Mutations in a minibinder directed at a PRC-barrel domain

The surface covered by the binder was a patch of largely hydrophobic strand residues flanked by two loops, one carrying a tyrosine and the other a pair of acidic side chains. It belonged to a PRC-barrel domain-containing protein from Streptomycetaceae, and the binder was a helical miniprotein of 74 residues. All structures and changes in binding described here were predicted by computation, and none was measured.

Target sequence: MMLFTQAQGLPVITADEAEPLGRVESLTIDAHTRSIACLRLSQAPKHAAAIAWDAVEAVGPDAVIVRSRTATDPGQNTFPTHHEALGRRVLTEDGTSHGTVKDIAFDNTTGQLRTLYTALGDIRGDRLLGLGSYAVVVRADPSLTKSPQP

Starting binder: SALREMLRRLIEPGASAETMQERAREVLPVLARQDRELYRHLREIFKNPPKTPGEFTNQRLEAAAVVKQWLKNN

A model of the two together, with the target as the first chain:
């Protein structure tokens, strides 16, 4: 289990050559699979500034390990920035505000989102319905609160 | 009011992406004069037409949430 804010700033290195590729600038989300879609890199060339999650071999406390230099992709520069969730306003599908996303816990093995943290309470990752340029939208149904607690 | 009805139509279920975009274009000028805060939020949501069904779903969810919240408070 790891937080988005713990992952930001981590060096990204290759498994094959231990080659530095940059640092994690941000993580994007696929709201339909409720998982990390890709990493955006700082300190990387423009053509190599993104890495799809399926090329990530490990996310640890000190580094992100990716398969090889060919894991980077300039096509990933077209990932919409509205898939970045930190700081995004949170709305339930019926229009109730739930603050903003302060942090996100994810399974650092699978990339699956576990918890969205807001000042107005924690939201289970399985309540995520959508992420556009304006907001994260979550299910309003309280019958889907899941345990365990952290 | 006429604004409330326009907003209800905007988020009516079953509309196509093209229909929703057209309804947004109709209501945004009215909002610019009557509620600048909602105008800014909906303008941001509808800034770019969706290119995929997933983008349309996200846009629809965002618009529905914002308008439903406004209708509850007004």
């Amino acid at each position: 289990m790891m937080l988005f804010t713990q992952a930001q700033g981590l060096p990204v290195i290759t498994a094959d050559e231990a080659e530095p590729l940059g640092r994690v600038e941000s993580l994007t989300i696929d709201a339909h699979t409720r998982s990390i879609a890709c990493l955006r890199l700082s300190q990387a060339p423009k053509h190599a500034a993104a890495i799809a999650w399926d090329a990530v071999e490990a996310v640890g406390p000190d580094a992100v390990i990716v398969r090889s230099r060919t894991a980077t992709d300039p096509g990933q520069n077209t990932f919409p920035t509205h898939h970045e969730a930190l700081g995004r306003r949170v709305l339930t599908e019926d229009g109730t505000s739930h603050g903003t996303v302060k942090d996100i816990a994810f399974d650092n093995t699978t990339g699956q989102l576990r918890t969205l943290y807001t000042a107005l309470g924690d939201i289970r990752g399985d309540r995520l319905l959508g992420l556009g340029s304006y907001a994260v939208v979550v299910r309003a149904d309280p019958s889907l609160t899941k345990s365990p607690q952290p | 009011s006429a604004l409330r009805e326009m907003l209800r139509r905007l988020i009516e279920p079953g509309a196509s992406a093209e229909t929703m975009q057209e309804r947004a274009r109709e209501v945004l000028p009215v909002l610019a004069r009557q509620d600048r805060e909602l105008y800014r939020h909906l303008r941001e949501i509808f800034k770019n037409p969706p290119k995929t069904p997933g983008e349309f779903t996200n846009q629809r969810l965002e618009a529905a949430a914002v308008v439903k919240q406004w209708l509850k408070n007004n």

The binder's fourth helix made most of the interface. Its Leu61 lay against target Leu129 and Val137, its Ala65 against target Leu91, and its Asn58 hydrogen-bonded to the backbone of target Leu131. Binder Glu62 bonded to the backbone of the target's tyrosine loop, Gly132 to Ala135, while binder His41, Glu44, Ile45 and Val66 gathered around target Tyr134. Binder Lys68 and Gln69 met the target's acidic loop, Glu93 to Ser97. Each round introduced mutations into the best design so far.

In round 1, p.Lys68Glu and p.Gln69Glu had a strongly negative predicted effect. Lys68 had rested on target Asp94, and Gln69 had bonded to the backbone of target Thr96. The variant could not be placed reliably, perhaps because the acidic loop repelled the added carboxylates.

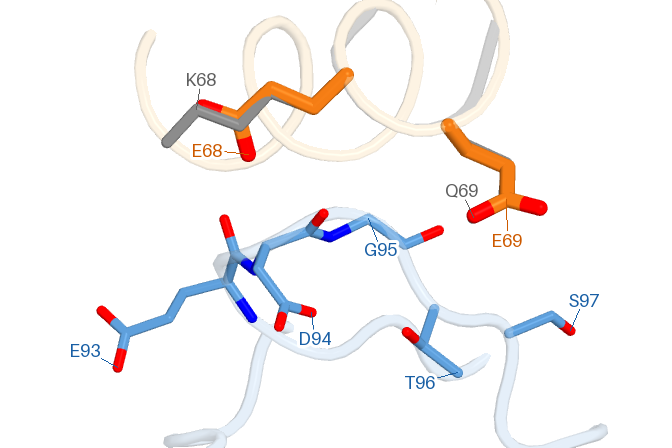
Mutations p.Lys68Glu and p.Gln69Glu laid onto the earlier pose, with old side chains in gray, new ones in orange and target Glu93 to Ser97 in blue. Dashes in these pictures mark polar contacts in a single prediction; the text counts only contacts that most of the models share.

Round 2 combined p.Glu62Trp with p.Lys68Ile, and the modelled interface deteriorated sharply. No dependable binding mode remained. Tryptophan cannot reproduce a carboxylate's hydrogen bonds to the tyrosine loop, and isoleucine removed a positive charge beside target Asp94, so either could have contributed.

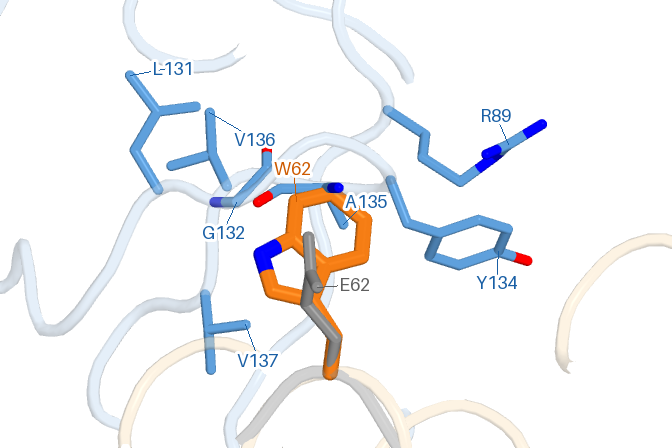
Mutation p.Glu62Trp on the earlier pose, near target Gly132, Tyr134 and Ala135.

With p.Asn58Gln and p.Leu61Thr, the round 3 variant greatly underperformed in silico. Its position on the target was uncertain. The longer amide may have missed the backbone of target Leu131, while threonine offered less hydrophobic surface to target Leu129 and Val137.

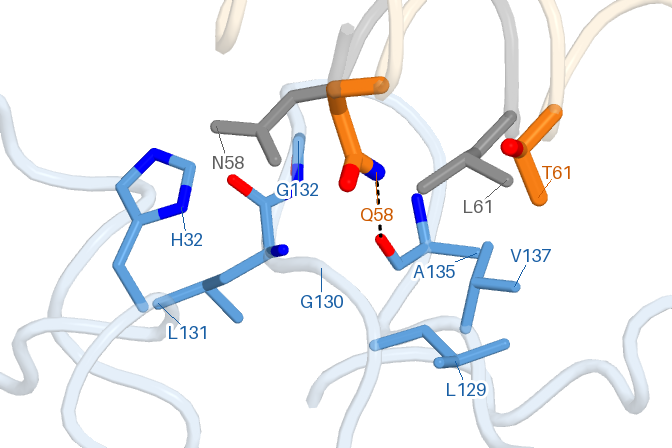
Mutations p.Asn58Gln and p.Leu61Thr beside target Leu129, Leu131 and Val137.

Round 4 introduced p.Glu62Gln and p.Ala65Glu, leaving the design far less likely to bind, by the model. No convincing complex formed. Neutralizing Glu62 plausibly weakened its bonds to the tyrosine loop, and replacing Ala65 would have brought charge and bulk against target Leu91.

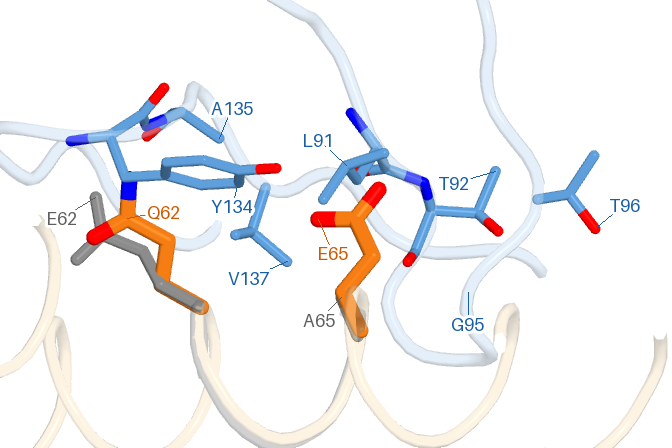
Mutations p.Glu62Gln and p.Ala65Glu on the earlier pose, near target Leu91, Tyr134 and Ala135.

In round 5, p.Leu61Val and p.Leu71Phe improved the modelled interface, and both were carried forward. Valine kept leucine's contacts with target Leu129 and Val137, whereas neither residue at binder position 71 touched the target consistently. Elsewhere, binder Ala65 reached target Val137, binder Gln69 bonded to target Ser97, binder Glu44 shifted from target Tyr134 to Ser133, and binder Glu62 lost its bond to target Gly132. These adjustments did not reveal which mutation helped.

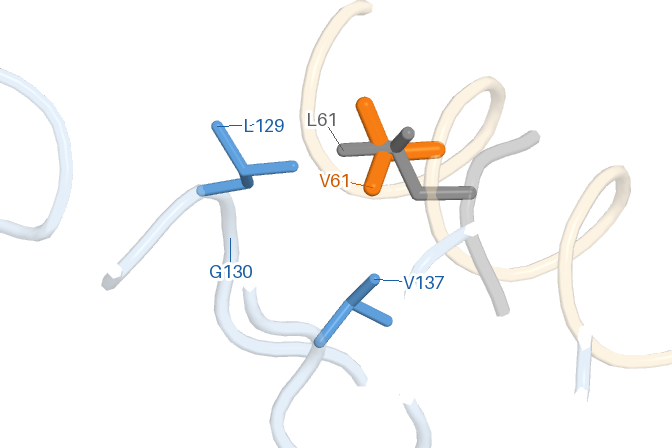
Mutation p.Leu61Val beside target Leu129, Gly130 and Val137.

The predicted effect of p.Lys68Tyr and p.Lys72Val in round 6 was strongly negative. Lys68 had lain against target Asp94, and Lys72 had bonded to that residue's backbone and to target Thr96. The variant found no settled position, possibly because the acidic loop had lost both cationic partners.

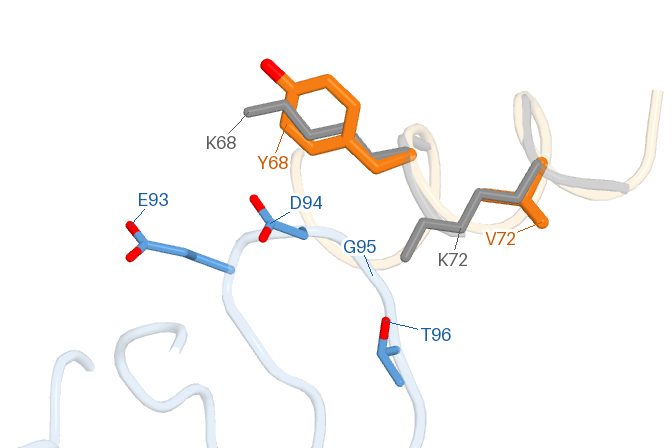
Mutations p.Lys68Tyr and p.Lys72Val on the earlier pose, near target Glu93 to Thr96.

Round 7 paired p.Glu44Arg with p.Asn58Phe and underperformed by a wide margin in silico. Glu44 had touched target Ser133, and Asn58 had bonded to the backbone of target Leu131, which a phenyl ring cannot do. The new arrangement was too uncertain to show whether that loss was responsible.

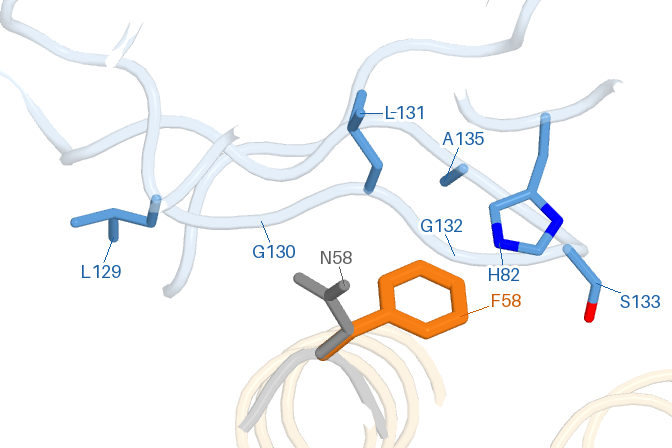
Mutation p.Asn58Phe on the earlier pose, near target Gly130, Leu131 and Gly132.

After p.His41Arg and p.Gln69Val in round 8, the modelled interface deteriorated severely. His41 had leaned on target Tyr134, and Gln69 had contacted target Gly95 and Ser97. No trustworthy contacts could be assigned afterwards; arginine may have fitted poorly beside the tyrosine, or valine may have been too short for the acidic loop.

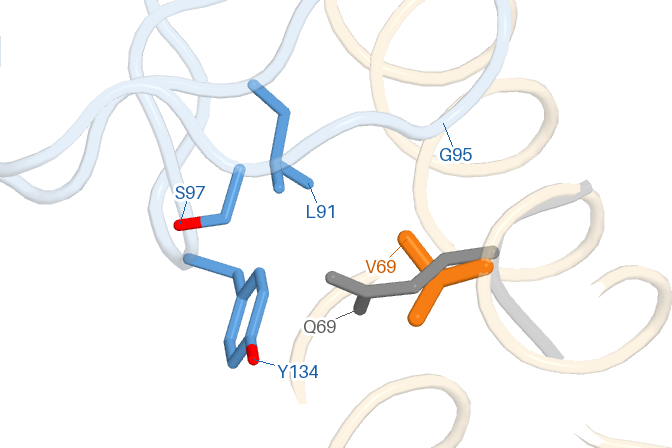
Mutation p.Gln69Val beside target Leu91, Gly95 and Ser97.

Round 9 brought p.Val61Leu and p.Gln69Ile, which made the design far more likely to bind, by the model. It became the best design so far, retaining Phe71. The restored leucine still met target Leu129 and Val137, while Ile69 gave up the hydrogen bond to target Ser97 and lay against target Gly95 and Thr96. Binder Glu44 returned to target Tyr134 and gained a salt bridge with target Arg89. Isoleucine may have fitted the loop's surface while costing less to remove from water than an amide, although the two mutations were not separated.

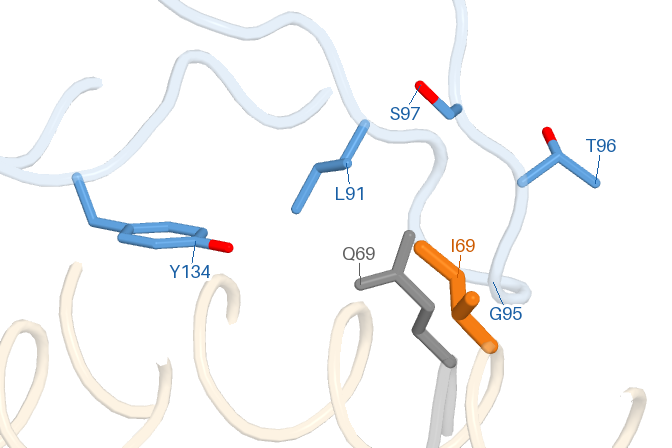
Mutation p.Gln69Ile beside target Gly95, Thr96 and Ser97.

In round 10, p.Pro53Ala and p.Asn73Gln had an essentially neutral predicted effect and were not kept. Neither position made lasting contact with the target before or after, consistent with the lack of change.

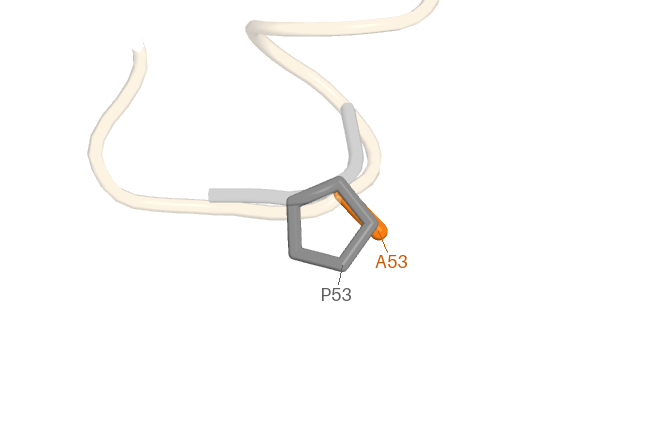
Mutation p.Pro53Ala, with no target residue near enough to be drawn.

The round 11 variant, p.Ile45Leu with p.Ile69His, heavily underperformed in silico. Leu45 no longer held isoleucine's contact with target Tyr134. His69 touched target Leu91 and bonded to the backbone of target Gly95, but left target Thr96. Binder His41 and Asn58 also lost their hydrogen bonds, and binder Glu44 its salt bridge, suggesting that local gains came with a poorer overall fit.

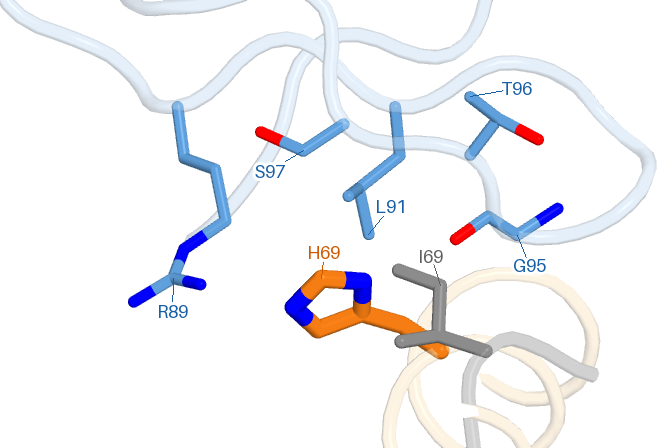
Mutation p.Ile69His beside target Leu91, Gly95 and Thr96.

Round 12 tested p.Lys68Val and p.Ile69Phe, and the predicted effect was large and negative. The binder no longer docked convincingly. Valine could not replace the lysine's bond to the backbone of target Glu93, and phenylalanine may have been too bulky against target Gly95 and Thr96.

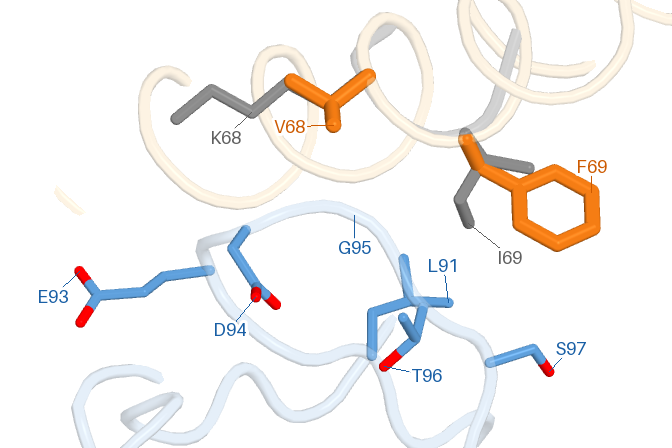
Mutations p.Lys68Val and p.Ile69Phe on the earlier pose, near target Glu93 to Ser97.

Mutations p.Leu61Glu and p.Glu62Gln made the round 13 design much less likely to bind, by the model. Its placement was unresolved. A carboxylate would presumably suit target Leu129 and Val137 poorly, and, as in round 4, the charge facing the tyrosine loop's backbone had been removed.

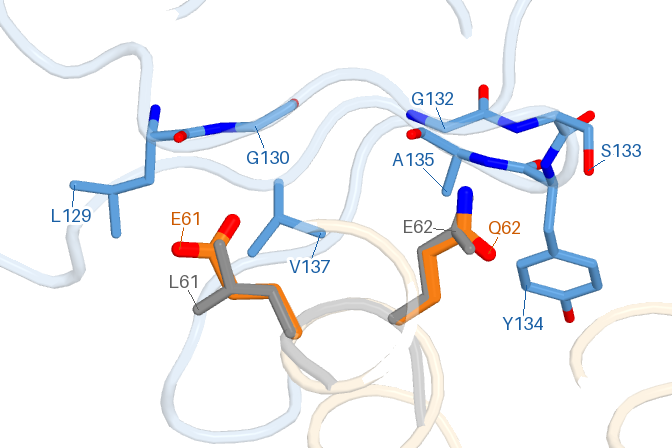
Mutations p.Leu61Glu and p.Glu62Gln on the earlier pose, near target Leu129, Tyr134 and Val137.

In round 14, p.Glu62Pro and p.Lys68Met caused the modelled interface to deteriorate greatly. No reliable complex emerged. Neither new side chain could supply the former bonds to the target backbone, at Tyr134 and Ala135 or at Glu93, and proline may also have distorted the helix.

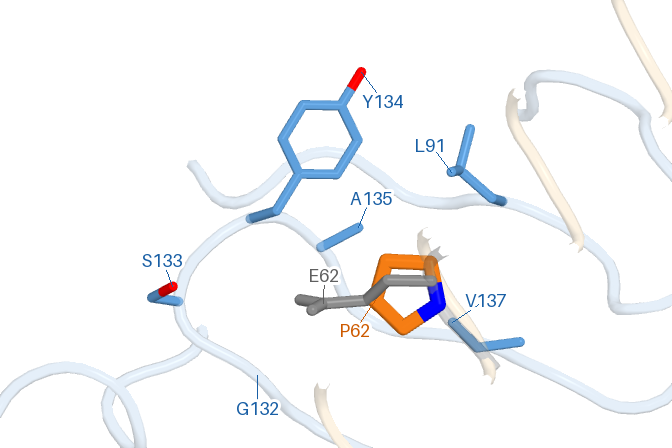
Mutation p.Glu62Pro on the earlier pose, near target Gly132 to Ala135.

For p.Ala65Ile and p.Lys68Arg in round 15, the predicted effect was strongly negative. The model gave no clear orientation for this binder. Arginine preserved the charge beside target Asp94, so crowding by isoleucine, where alanine had met target Leu91, seemed the likelier cause.

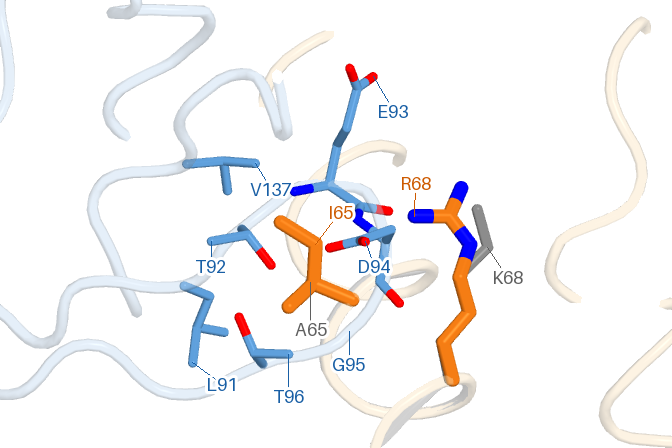
Mutations p.Ala65Ile and p.Lys68Arg on the earlier pose, near target Leu91, Glu93 and Asp94.

Round 16, with p.Leu61Phe and p.Ile69Val, underperformed severely in silico. Although both positions stayed hydrophobic, the binding mode became uncertain. Shape probably mattered: the ring may have crowded target Leu129 and Val137, or valine may have covered too little of target Gly95 and Thr96.

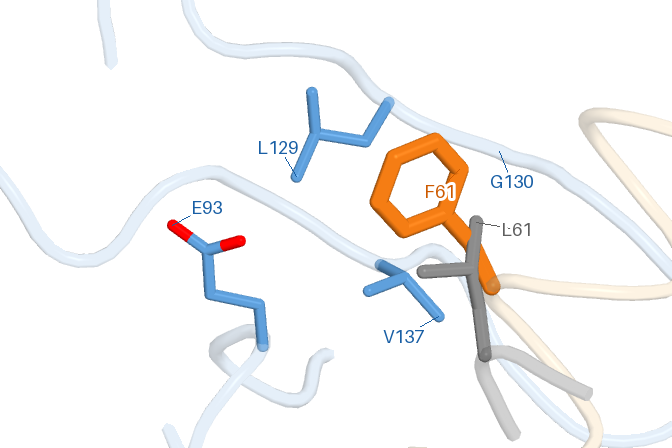
Mutation p.Leu61Phe beside target Leu129, Gly130 and Val137.

When round 17 introduced p.Leu61Gln and p.Ile69Arg, the modelled interface deteriorated steeply. Polar groups replaced the aliphatic side chains that had met target Leu129, Val137, Gly95 and Thr96. No credible placement was found, suggesting that extra positive charge near the acidic loop could not compensate.

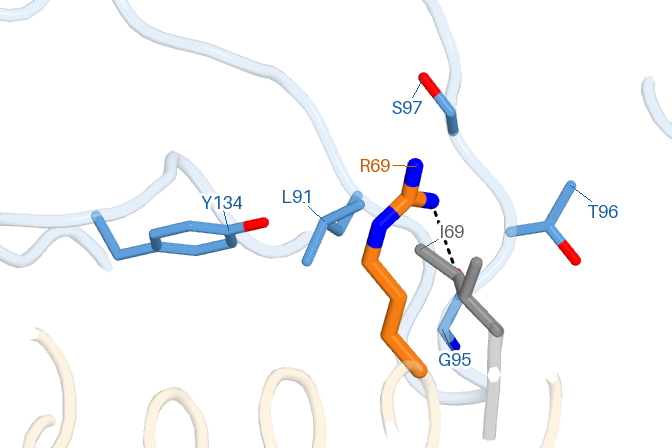
Mutation p.Ile69Arg beside target Gly95, Thr96 and Ser97.

In round 18, p.Lys68Arg and p.Phe71Leu left the design less likely to bind, by the model. Arginine kept lysine's contacts with target Glu93 and Asp94, and binder position 71 still had no steady partner on the target, so the contacts did not explain the decline. That Arg68 could dock here did, however, support suspicion of Ile65 in round 15.

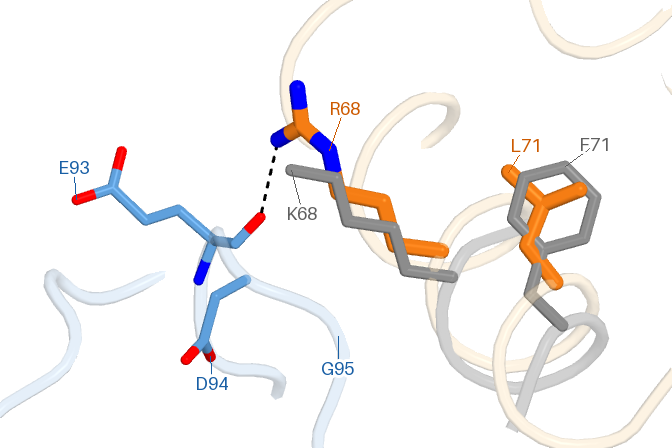
Mutations p.Lys68Arg and p.Phe71Leu, shown with target Glu93, Asp94 and Gly95.

Round 19 joined p.Asn58Met to p.Ala65Phe, with a large negative predicted effect. The variant could not be positioned with any certainty. Methionine lacked the amide that had bonded to target Leu131, and phenylalanine probably needed more room than was available over target Leu91.

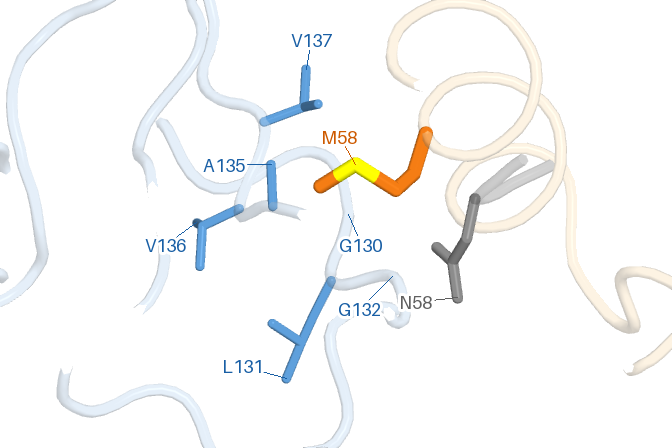
Mutation p.Asn58Met beside target Gly130, Leu131 and Gly132.

The best design overall came from round 9. It differed from the start only by p.Gln69Ile and p.Leu71Phe, yet far outperformed it in silico, and its interface was predicted with confidence.

Final binder: SALREMLRRLIEPGASAETMQERAREVLPVLARQDRELYRHLREIFKNPPKTPGEFTNQRLEAAAVVKIWFKNN

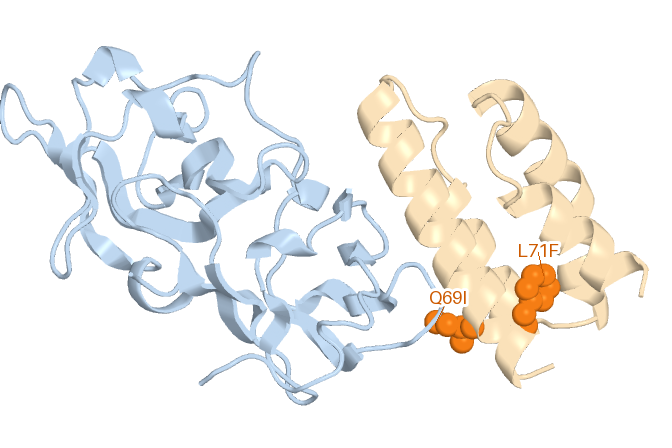
The final complex, with the target in pale blue, the binder in pale orange and binder Ile69 and Phe71 as orange spheres.

Because mutations came in pairs, individual preferences remained inferences. Over the target's strands, the predictions favored an aliphatic residue at binder position 61, leucine or valine, against target Leu129 and Val137, and a small alanine at 65 against target Leu91. Along the target backbone from Leu131 to Ala135, they favored hydrogen bonds from the amide of binder Asn58 and the carboxylate of binder Glu62. Target Tyr134 was best surrounded by binder His41, Ile45, Val66 and Glu44, the last also pairing with target Arg89.

At the acidic loop, the predictions favored lysines at binder positions 68 and 72, with isoleucine at 69. Binder Phe71 was present in both improved designs, though without an evident interface role. The changes to avoid, by the model, were acidic residues facing that loop, polar or aromatic residues at binder position 61, added bulk at 65, and replacement of the side chains at 58, 62, 68 and 72 that bonded to the target's backbone.